The target is an integrase from Ruegeria.

Target sequence: MTEHHETSAHYKRVLFTLGRYRVAVCKDDLQWLFQQRVTVRTCAGARWRNLGYCTTRNALLRFQHRFLGVSSPELAALPDTFKAGGWN

Starting antibody Fv, with each chain numbered sequentially: VH: QVQLQQSGAELVRPGASVTLSCKASGYDFDYGLIHWVKQTPVHGLEWIGTILKLYQGSAYNQKFKGKAILTAGKSSSTAYMELRSLTSEDSAVYYCTGEDYPEYYWGQGTLVTVSA VL: DVVMTQTPLSLPVSLGDQASISCRSSQSLRYGDGVNFLHWYLQKPGQSPNLLIYKASNLASGVPDRFSGSGSGTDFTLKISRVEAEDLGVYFCSQYLHSPETFGGGTKLEIK

Backbone model:
């Protein structure tokens, strides 16, 4: 099981999860991913499907609204546009 | 094993400020969110806000905006909450929490007592 | 804000009894595909809250199967099939779908 695969249940760069959806940082540190949990048949956990690739918070908000129909405070903690590596 | 270790009890005077800390171990704090929650007998549990260490970004319950300031250490697994301009209404137990879906972890709480 | 209303406020029991706690939200907690974002916590005396049930019906790790959760939308129930001494304390429901996140007022499970 590799923790670096973006669709893995064990992917480390997950910012937050809402129900069957999560927001993560892509493996190349270039954009945010809006992902959906899909059913798995193994004990390794869920797999995730990429629904969107976003460089702005507004794009993530549109995905959240489309798929969840609600807003949440987690997106307010993100900058307006994607930033590579939050630590220098 | 995930552990959130909070700083010790504080006895402070009205008008002062205090900074509480929450140190994570066994939890990938860089990418996950840390939430802060206030508990009083009168109001029960109230969400204060959320800090994301990766971007030093925060989101607040409007009720606590201006009262609480959330930050995180750059090179440590520690989140901080400063409570400003303390009054007796700020006397409470304050918790930090972290999510490693589907698990949710709570620190042990920090008692803040504001007394003249 | 979403108001979370728990009943009863106090639930006296004998050990071995079945217990049932209700939580109502002022807005639906259901996501588009039917997932409900309601959690149950237990706060034992002198301790912080601990997660019991996530997404209305899923037991958290290490939680015994005498606990169960049910409900959807705005009406949710937590049940304990056989109360043990370690189950005593205050139970809270919470919602994490609508900003700000909000909690029920609590239900104290205590020996009568």
């Amino acid at each position: 099981m590799t923790e670096h695969h973006e669709t893995s249940a064990h992917y480390k760069r997950v910012l937050f999860t809402l129900g069957r959806y999560r927001v993560a940082v892509c493996k190349d540190d270039l954009q945010w991913l809006f992902q959906q949990r899909v059913t798995v048949r193994t004990c390794a956990g869920a797999r995730w499907r990429n629904l969107g690739y976003c460089t702005t918070r507004n794009a993530l908000l549109r995905f959240q609204h489309r798929f969840l129909g609600v807003s949440s405070p987690e997106l307010a903690a993100l900058p307006d546009t994607f930033k590579a590596g939050g630590w220098n | 094993q995930v552990q959130l270790q909070q700083s010790g009890a504080e006895l402070v005077r009205p008008g002062a400020s205090v900074t509480l800390s929450c140190k994570a171990s066994g939890y990938d704090f860089d990418y996950g969110l840390i939430h802060w929650v206030k508990q009083t007998p009168v109001h029960g549990l109230e969400w204060i806000g959320t800090i994301l260490k990766l971007y030093q970004g925060s989101a607040y319950n409007q009720k606590f905006k201006g009262k609480a300031i959330l930050t995180a250490g750059k090179s440590s697994s520690t989140a901080y909450m400063e409570l400003r301009s303390l009054t007796s209404e700020d006397s409470a137990v304050y918790y930090c929490t972290g999510e490693d879906y589907p698990e949710y972890y709570w620190g042990q709480g920090t008692l803040v007592t504001v007394s003249a | 804000d979403v108001v979370m209303t728990q009943t009863p406020l106090s639930l006296p029991v004998s050990l071995g009894d079945q217990a049932s706690i209700s939580c109502r939200s002022s807005q639906s907690l259901r996501y588009g595909d039917g997932v409900n974002f309601l959690h149950w916590y237990l706060q034992k005396p002198g301790q912080s809250p601990n997660l019991l049930i996530y997404k209305a019906s899923n037991l958290a790790s290490g939680v015994p199967d005498r606990f169960s959760g049910s409900g959807s939308g705005t009406d949710f129930t937590l049940k304990i099939s056989r109360v043990e001494a370690e189950d005593l304390g205050v139970y809270f429901c919470s919602q994490y779908l609508h900003s700000p996140e909000t909690f029920g007022g609590g239900t104290k499970l205590e020996i009568k």

All structures and effects on binding described here were predicted computationally, and none was measured.

## Mutant 1: heavy Y31N, light V35K

Heavy Y31 lay against target R13, L15 and V25, and light V35 against target R20. With asparagine and lysine in their places, the mutant ranked lower than the starting design, which was kept. It could not be placed reliably on the target. Asparagine probably covered too little of the tyrosine's patch, and lysine may have been repelled by target R20.

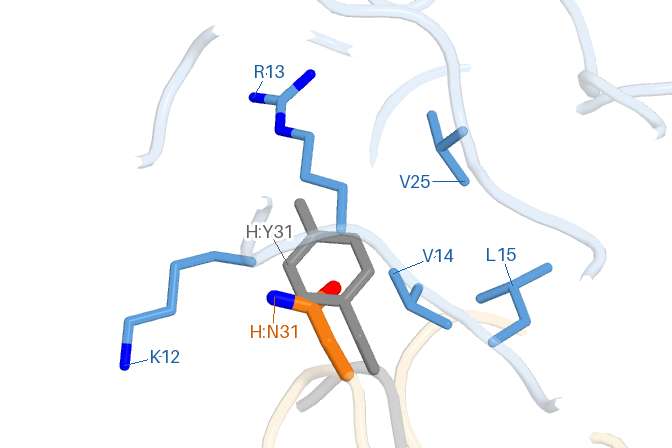
Heavy Y31N laid onto the earlier pose near target R13, L15 and V25, with the old side chain gray, the new one orange and target residues blue. Dashes in these pictures mark polar contacts in a single prediction; the text counts only contacts that most of the models share.

## Mutant 2: heavy Y31F, light G32Y

Here heavy Y31 kept the ring that met target R13, L15 and V25, while light G32, which had no stable contact, became tyrosine. Predicted binding was reduced, and the starting design stayed. Again no dependable pose emerged, so either the missing hydroxyl or the added bulk in the light loop could have been responsible.

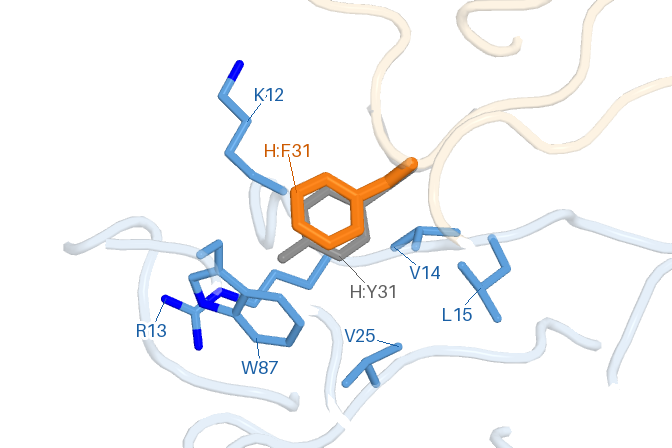
Heavy Y31F beside target R13, L15, V25 and W87.

## Mutant 3: light G32R, light L97I

The unengaged light G32 became arginine, and light L97, resting on target V70, became isoleucine. This pair scored above the start and became the best design so far. Light R32 hydrogen-bonded to the backbone of target R66, while light I97 reached target L18 as well as V70. Arginine is a good donor to backbone carbonyls and isoleucine suits an aliphatic patch, so either could have helped.

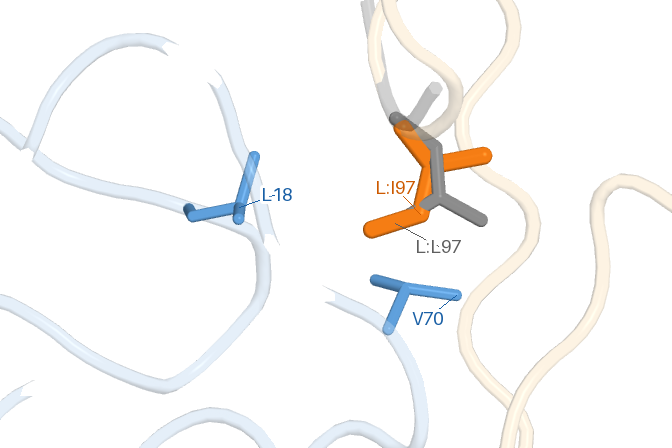
Light L97I with target L18 and V70.

## Mutant 4: heavy Y31L, L52I, E99I

These mutations replaced heavy Y31 on its patch around target L15, heavy L52, also on L15, and heavy E99, which grazed target T17. The result was predicted to bind worse than mutant 3 and was set aside. Heavy L31 now met target W87, heavy I52 shifted to target A77 and L78, and heavy I99 found no steady partner. Uncovering target L15 may have outweighed new contacts elsewhere, at target G85 and A77.

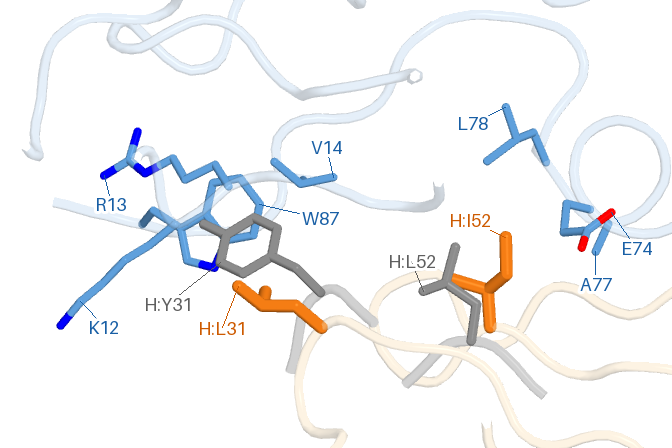
Heavy Y31L and L52I among target R13, A77, L78 and W87.

## Mutant 5: heavy G32H, light Y31S

Heavy G32 only brushed target V14 and L15, while light Y31 leaned on target L68. Histidine and serine at these positions improved predicted binding, and both were carried forward. The contacts do not explain why. Each new residue touched much what its predecessor had, while heavy L52 lost its packing against target L15, as did light I97 against target L18.

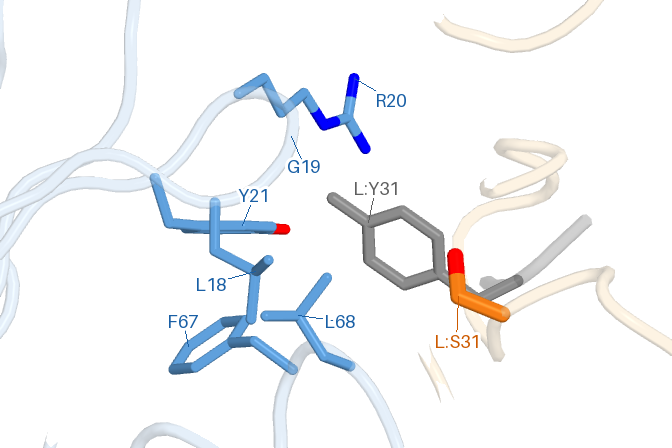
Light Y31S near target L18, Y21, F67 and L68.

## Mutant 6: heavy G57L, light F37D

Leucine replaced heavy G57, at the edge of target A77, and aspartate replaced light F37, which covered target L18, G19 and L68. The mutant scored far below mutant 5 and was dropped. No reliable complex was modelled. A carboxylate is costly to bury against leucines, and there may also have been no room for a side chain at heavy 57.

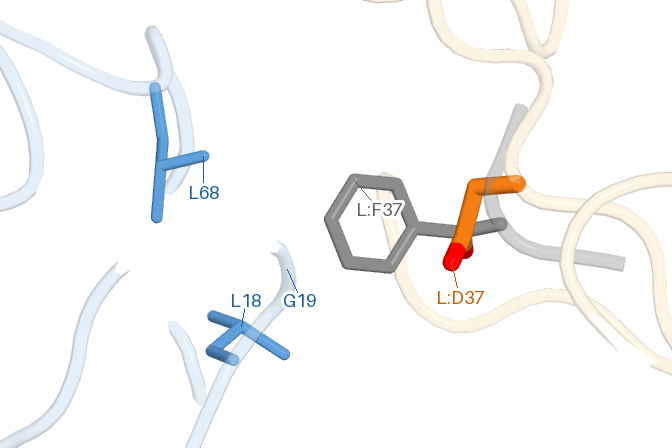
Light F37D laid onto the earlier pose, with target L18, G19 and L68.

## Mutant 7: heavy L52F, light Y96F, light E101P

By now heavy L52 only skimmed target L15, A77 and L78. Light Y96 sat against target L18, and light E101 had no steady contact. Mutating them to phenylalanine, phenylalanine and proline was predicted to boost binding, giving a new best design so far.

Heavy F52 fitted against target L15, F16, A77 and L78, and light P101 against target P73. Light F96 left target L18 and only grazed P73 and E74. The larger ring at heavy 52 plausibly filled a hydrophobic hollow, while the proline removed a negative charge that had started out near target E74, though neither change was tested alone.

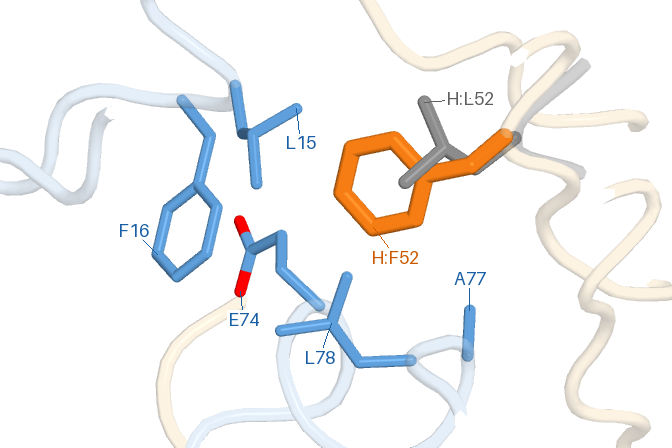
Heavy L52F among target L15, F16, E74, A77 and L78.

## Mutant 8: heavy L33M, heavy K53Q, light F96L

Before these mutations, heavy L33 lay on target E74, the backbone of heavy K53 hydrogen-bonded to target W87, and light F96 was marginal to the interface. The combination ranked lower, leaving mutant 7 in place. Heavy M33 still met target E74, but heavy Q53 and light L96 made no lasting contact, and heavy F52 slipped off target A77. A new hydrogen bond from heavy Y101 to the target G19 backbone apparently did not compensate.

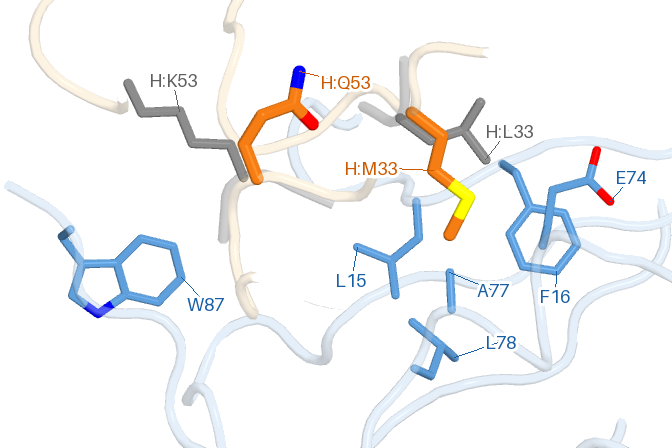
Heavy L33M and K53Q with target F16, E74 and W87.

## Mutant 9: light R32T, D33H

Light R32 hydrogen-bonded to the backbone of target H65, R66 and L68 and lay along L68 and G69. Light D33 was only loosely in touch with target R20, Y21, F67 and L68. With threonine and histidine there, predicted binding was sharply reduced, and neither was kept. The pose was uncertain, but threonine seems too short to reproduce the arginine's side-chain hydrogen bonds, and losing the aspartate's charge may have added to the cost.

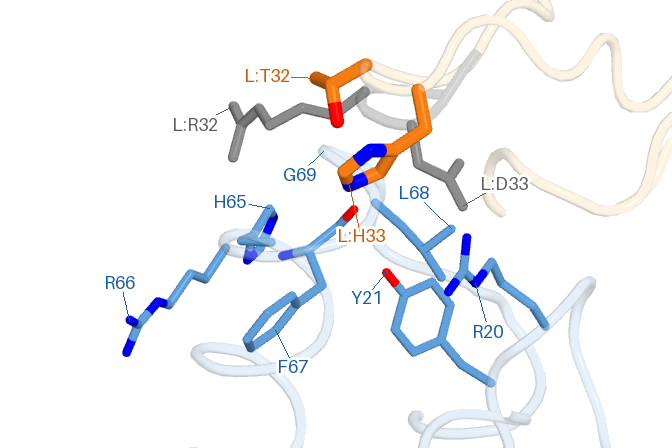
Light R32T and D33H laid onto the earlier pose, near target R20, H65, R66 and L68.

## Mutant 10: heavy L54Q, S58M

Heavy L54 touched target G85 and used its backbone to hydrogen-bond to target W87, while heavy S58 brushed target A76 and A77. The glutamine and methionine version scored below mutant 7 and was discarded. Heavy Q54 lay against target G86 and W87 without that hydrogen bond, and heavy M58 gained nothing from its length. A polar amide may suit this stretch less well than an aliphatic group.

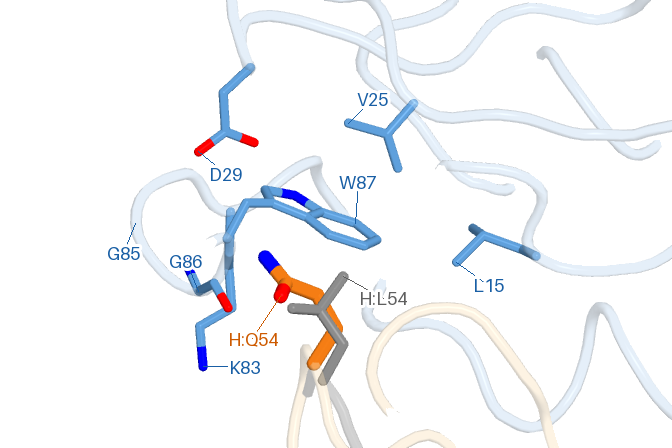
Heavy L54Q beside target G85, G86 and W87.

## Mutant 11: heavy Q56S, heavy S58T, light I97F

This mutant shortened heavy Q56, which rested on target W87, added a methyl to the peripheral heavy S58, and put a ring in place of light I97 on target V70. It was predicted to bind worse, so mutant 7 remained. Heavy S56 no longer reached target W87, although heavy L54 now packed there. Heavy T58 and light F97 kept the old contacts, making the shortened side chain a plausible but unproven cause.

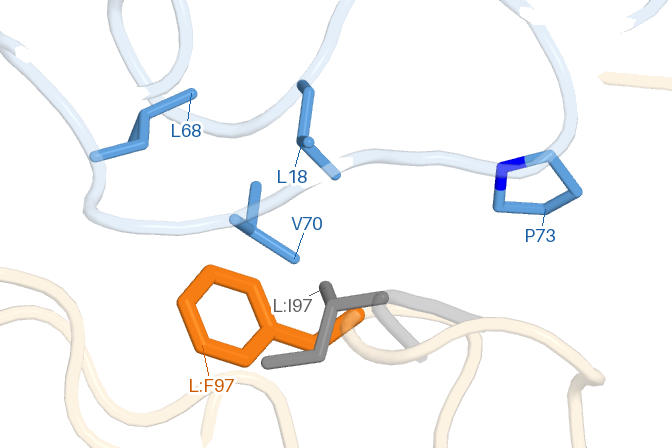
Light I97F with target L18, L68, V70 and P73.

## Mutant 12: heavy G57F, light D33W

Large aromatics went into two lightly engaged positions, heavy G57 by target A77 and light D33 by target R20 and Y21. The mutant ranked far lower than mutant 7 and went no further. Without a trustworthy pose the reason is a guess, but both rings may have been too large, since sparse contact need not mean spare room.

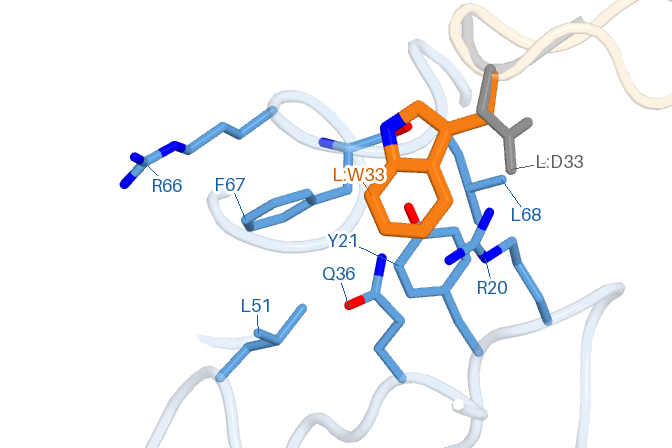
Light D33W laid onto the earlier pose, near target R20, Y21, F67 and L68.

## Mutant 13: light D33T, F37L

Light D33, near target R20, became a neutral threonine, and light F37, on target L18, G19 and L68, became leucine. Together they were predicted to diminish binding greatly, and both were left behind. No convincing pose was found. As leucine preserves hydrophobic character, suspicion falls more on the lost aspartate, though a poor fit at light 37 cannot be excluded.

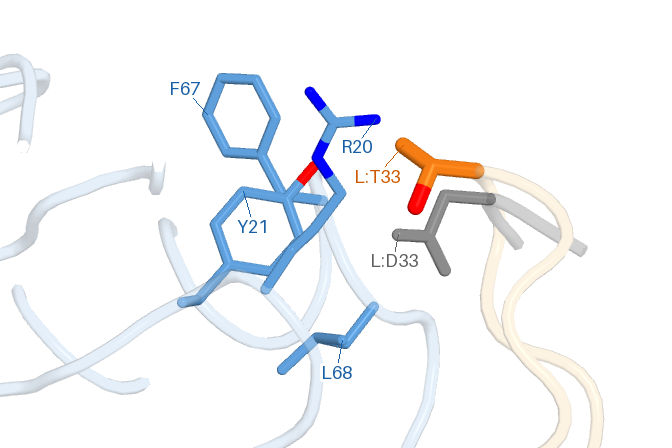
Light D33T beside target R20, Y21, F67 and L68.

## Mutant 14: heavy F52I, light R32G, light I97L

Isoleucine replaced heavy F52, which spanned target L15, F16, A77 and L78. Light R32, bonded to the target backbone around R66, and light I97, on target V70, reverted to their starting residues. Predicted binding was reduced, and mutant 7 stood. Heavy I52 held only target A77 and L78, light G32 made none of the hydrogen bonds, and light L97 still met target V70. Both the ring and the arginine had probably been contributing.

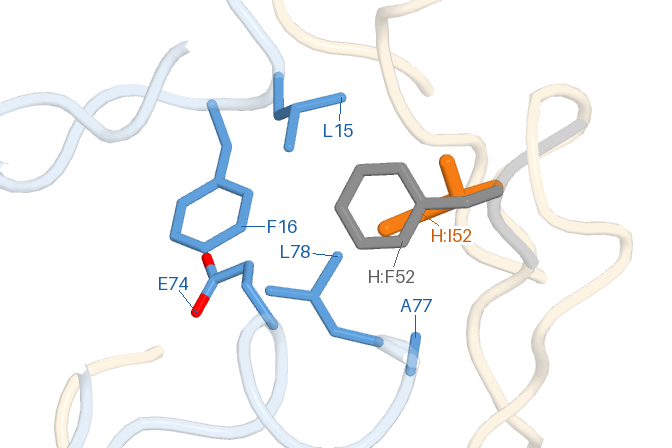
Heavy F52I among target L15, F16, A77 and L78.

## Mutant 15: heavy L54V, light F37I

Smaller, beta-branched residues replaced heavy L54, at target G85 and W87, and light F37, on target L18, G19 and L68. This mutant ranked higher than mutant 7 and became the best design so far.

Heavy V54 packed against target W87, and light I37 kept target L18 and G19 while releasing L68. Heavy H32, F52 and K53 gained packing with target V14, E74 and W87, respectively. Compact hydrophobic side chains may have let the surrounding loops settle closer. Reaching target W87 from heavy 54 is unlikely to be the whole story, since glutamine had done that too.

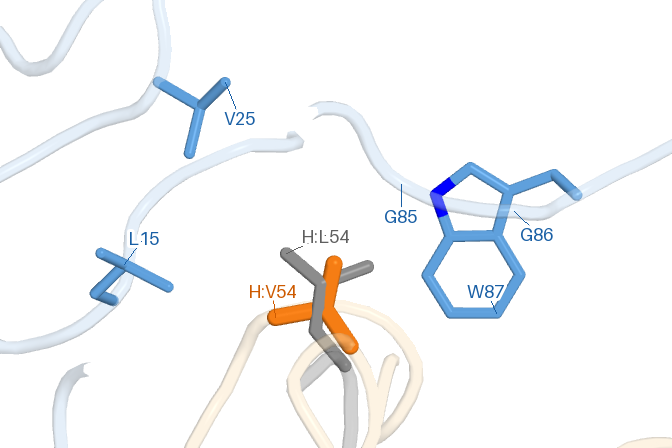
Heavy L54V near target G85, G86 and W87.

## Mutant 16: heavy E99L, light I97L

Heavy E99 now hydrogen-bonded to the backbone of target T17, and light I97 still lay on target V70. With leucine at both, the design scored below mutant 15 and was not kept. Heavy L99 had no stable contact, whereas light L97 retained target V70. Elsewhere, heavy Y31 gained a hydrogen bond to target R13 and light S31 came off target L68. Leucine cannot replace the glutamate's hydrogen bond, which may account for part of the loss.

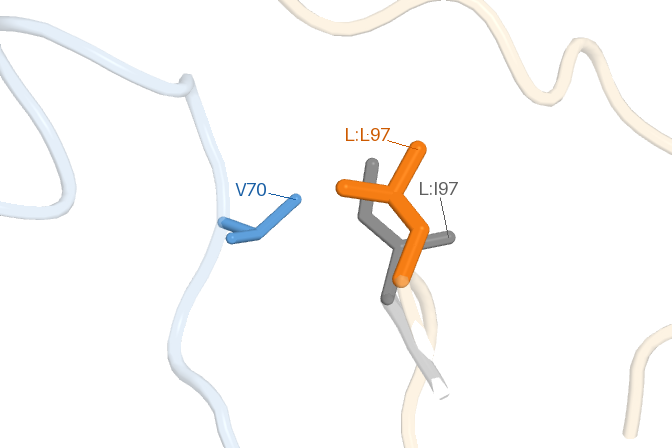
Light I97L with target V70.

## Mutant 17: heavy D30Y, heavy Y55R, light D33T

Heavy D30 rested on target W87. Heavy Y55 nestled among target L15, W32, L78, P79 and K83, hydrogen-bonding to W32, and light D33 now lay against target R20 and Y21, forming a salt bridge with R20. Replacing all three left a mutant predicted to bind far worse, and mutant 15 was retained. No pose could be trusted. Arginine probably suited the tyrosine's largely hydrophobic pocket poorly, although either lost aspartate could also have mattered.

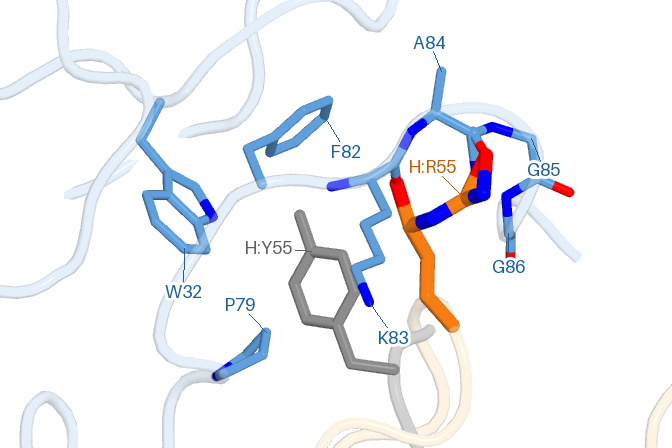
Heavy Y55R near target W32, P79, F82 and K83.

## Mutant 18: heavy D100K, light I37F

Heavy D100, with no steady target contact, had its charge reversed, and light I37, on target L18 and G19, returned to phenylalanine. Predicted binding was essentially unchanged, so mutant 15 stayed. Heavy K100 remained unengaged and light F37 regained target L68, while light D33 lost its salt bridge and packing at target R20 and Y21. These shifts may have cancelled out, and they suggest that the salt bridge itself was not indispensable.

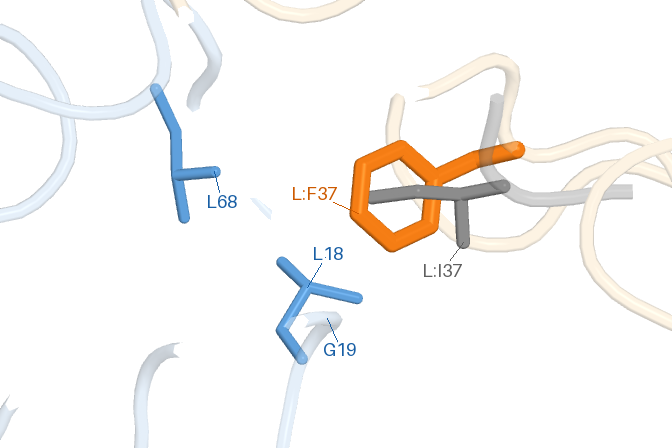
Light I37F with target L18, G19 and L68.

## The final design

Mutant 15 was the best overall and ranked far higher than the start. It carried heavy G32H, L52F and L54V, with light Y31S, G32R, F37I, Y96F, L97I and E101P, and its interface was predicted with confidence.

Final sequence: VH: QVQLQQSGAELVRPGASVTLSCKASGYDFDYHLIHWVKQTPVHGLEWIGTIFKVYQGSAYNQKFKGKAILTAGKSSSTAYMELRSLTSEDSAVYYCTGEDYPEYYWGQGTLVTVSA VL: DVVMTQTPLSLPVSLGDQASISCRSSQSLRSRDGVNILHWYLQKPGQSPNLLIYKASNLASGVPDRFSGSGSGTDFTLKISRVEAEDLGVYFCSQFIHSPPTFGGGTKLEIK

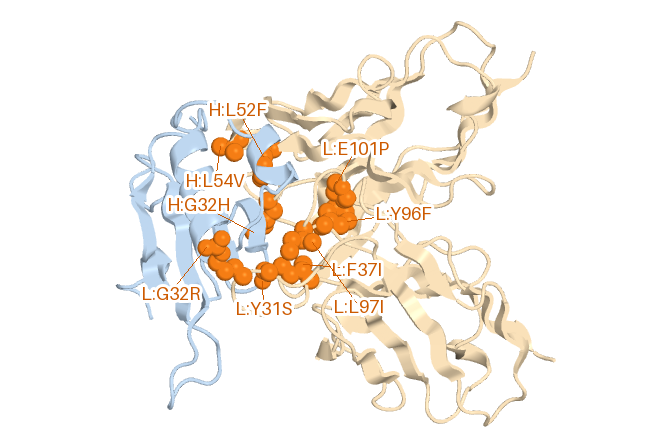
The whole final complex, with the target pale blue, the binder pale orange and side chains that differ from the start as orange spheres.

## What this target wants from a binder

The predictions favor aromatic residues over the hydrophobic surface around target L15 and L78: tyrosine at heavy 31, phenylalanine at heavy 52, and tyrosine at heavy 55, which also hydrogen-bonds to target W32. Around that core they favor compact nonpolar side chains, with heavy V54 on target W87, light I97 on target V70 and light P101 on target P73. At light 37, either isoleucine or phenylalanine can cover target L18 and G19.

The favored polar residues are light R32 along the target backbone near R66 and L68, heavy E99 at the backbone of target T17, and light D33 beside target R20. Every mutant that replaced light D33 ranked far lower, although its salt bridge alone does not explain this.

The predictions argue against bulk at heavy 57, charge at heavy 55 or light 37, aliphatic residues at heavy 99, and giving up the tyrosine at heavy 31. Because the mutations always came in groups, each of these preferences is an inference from combinations.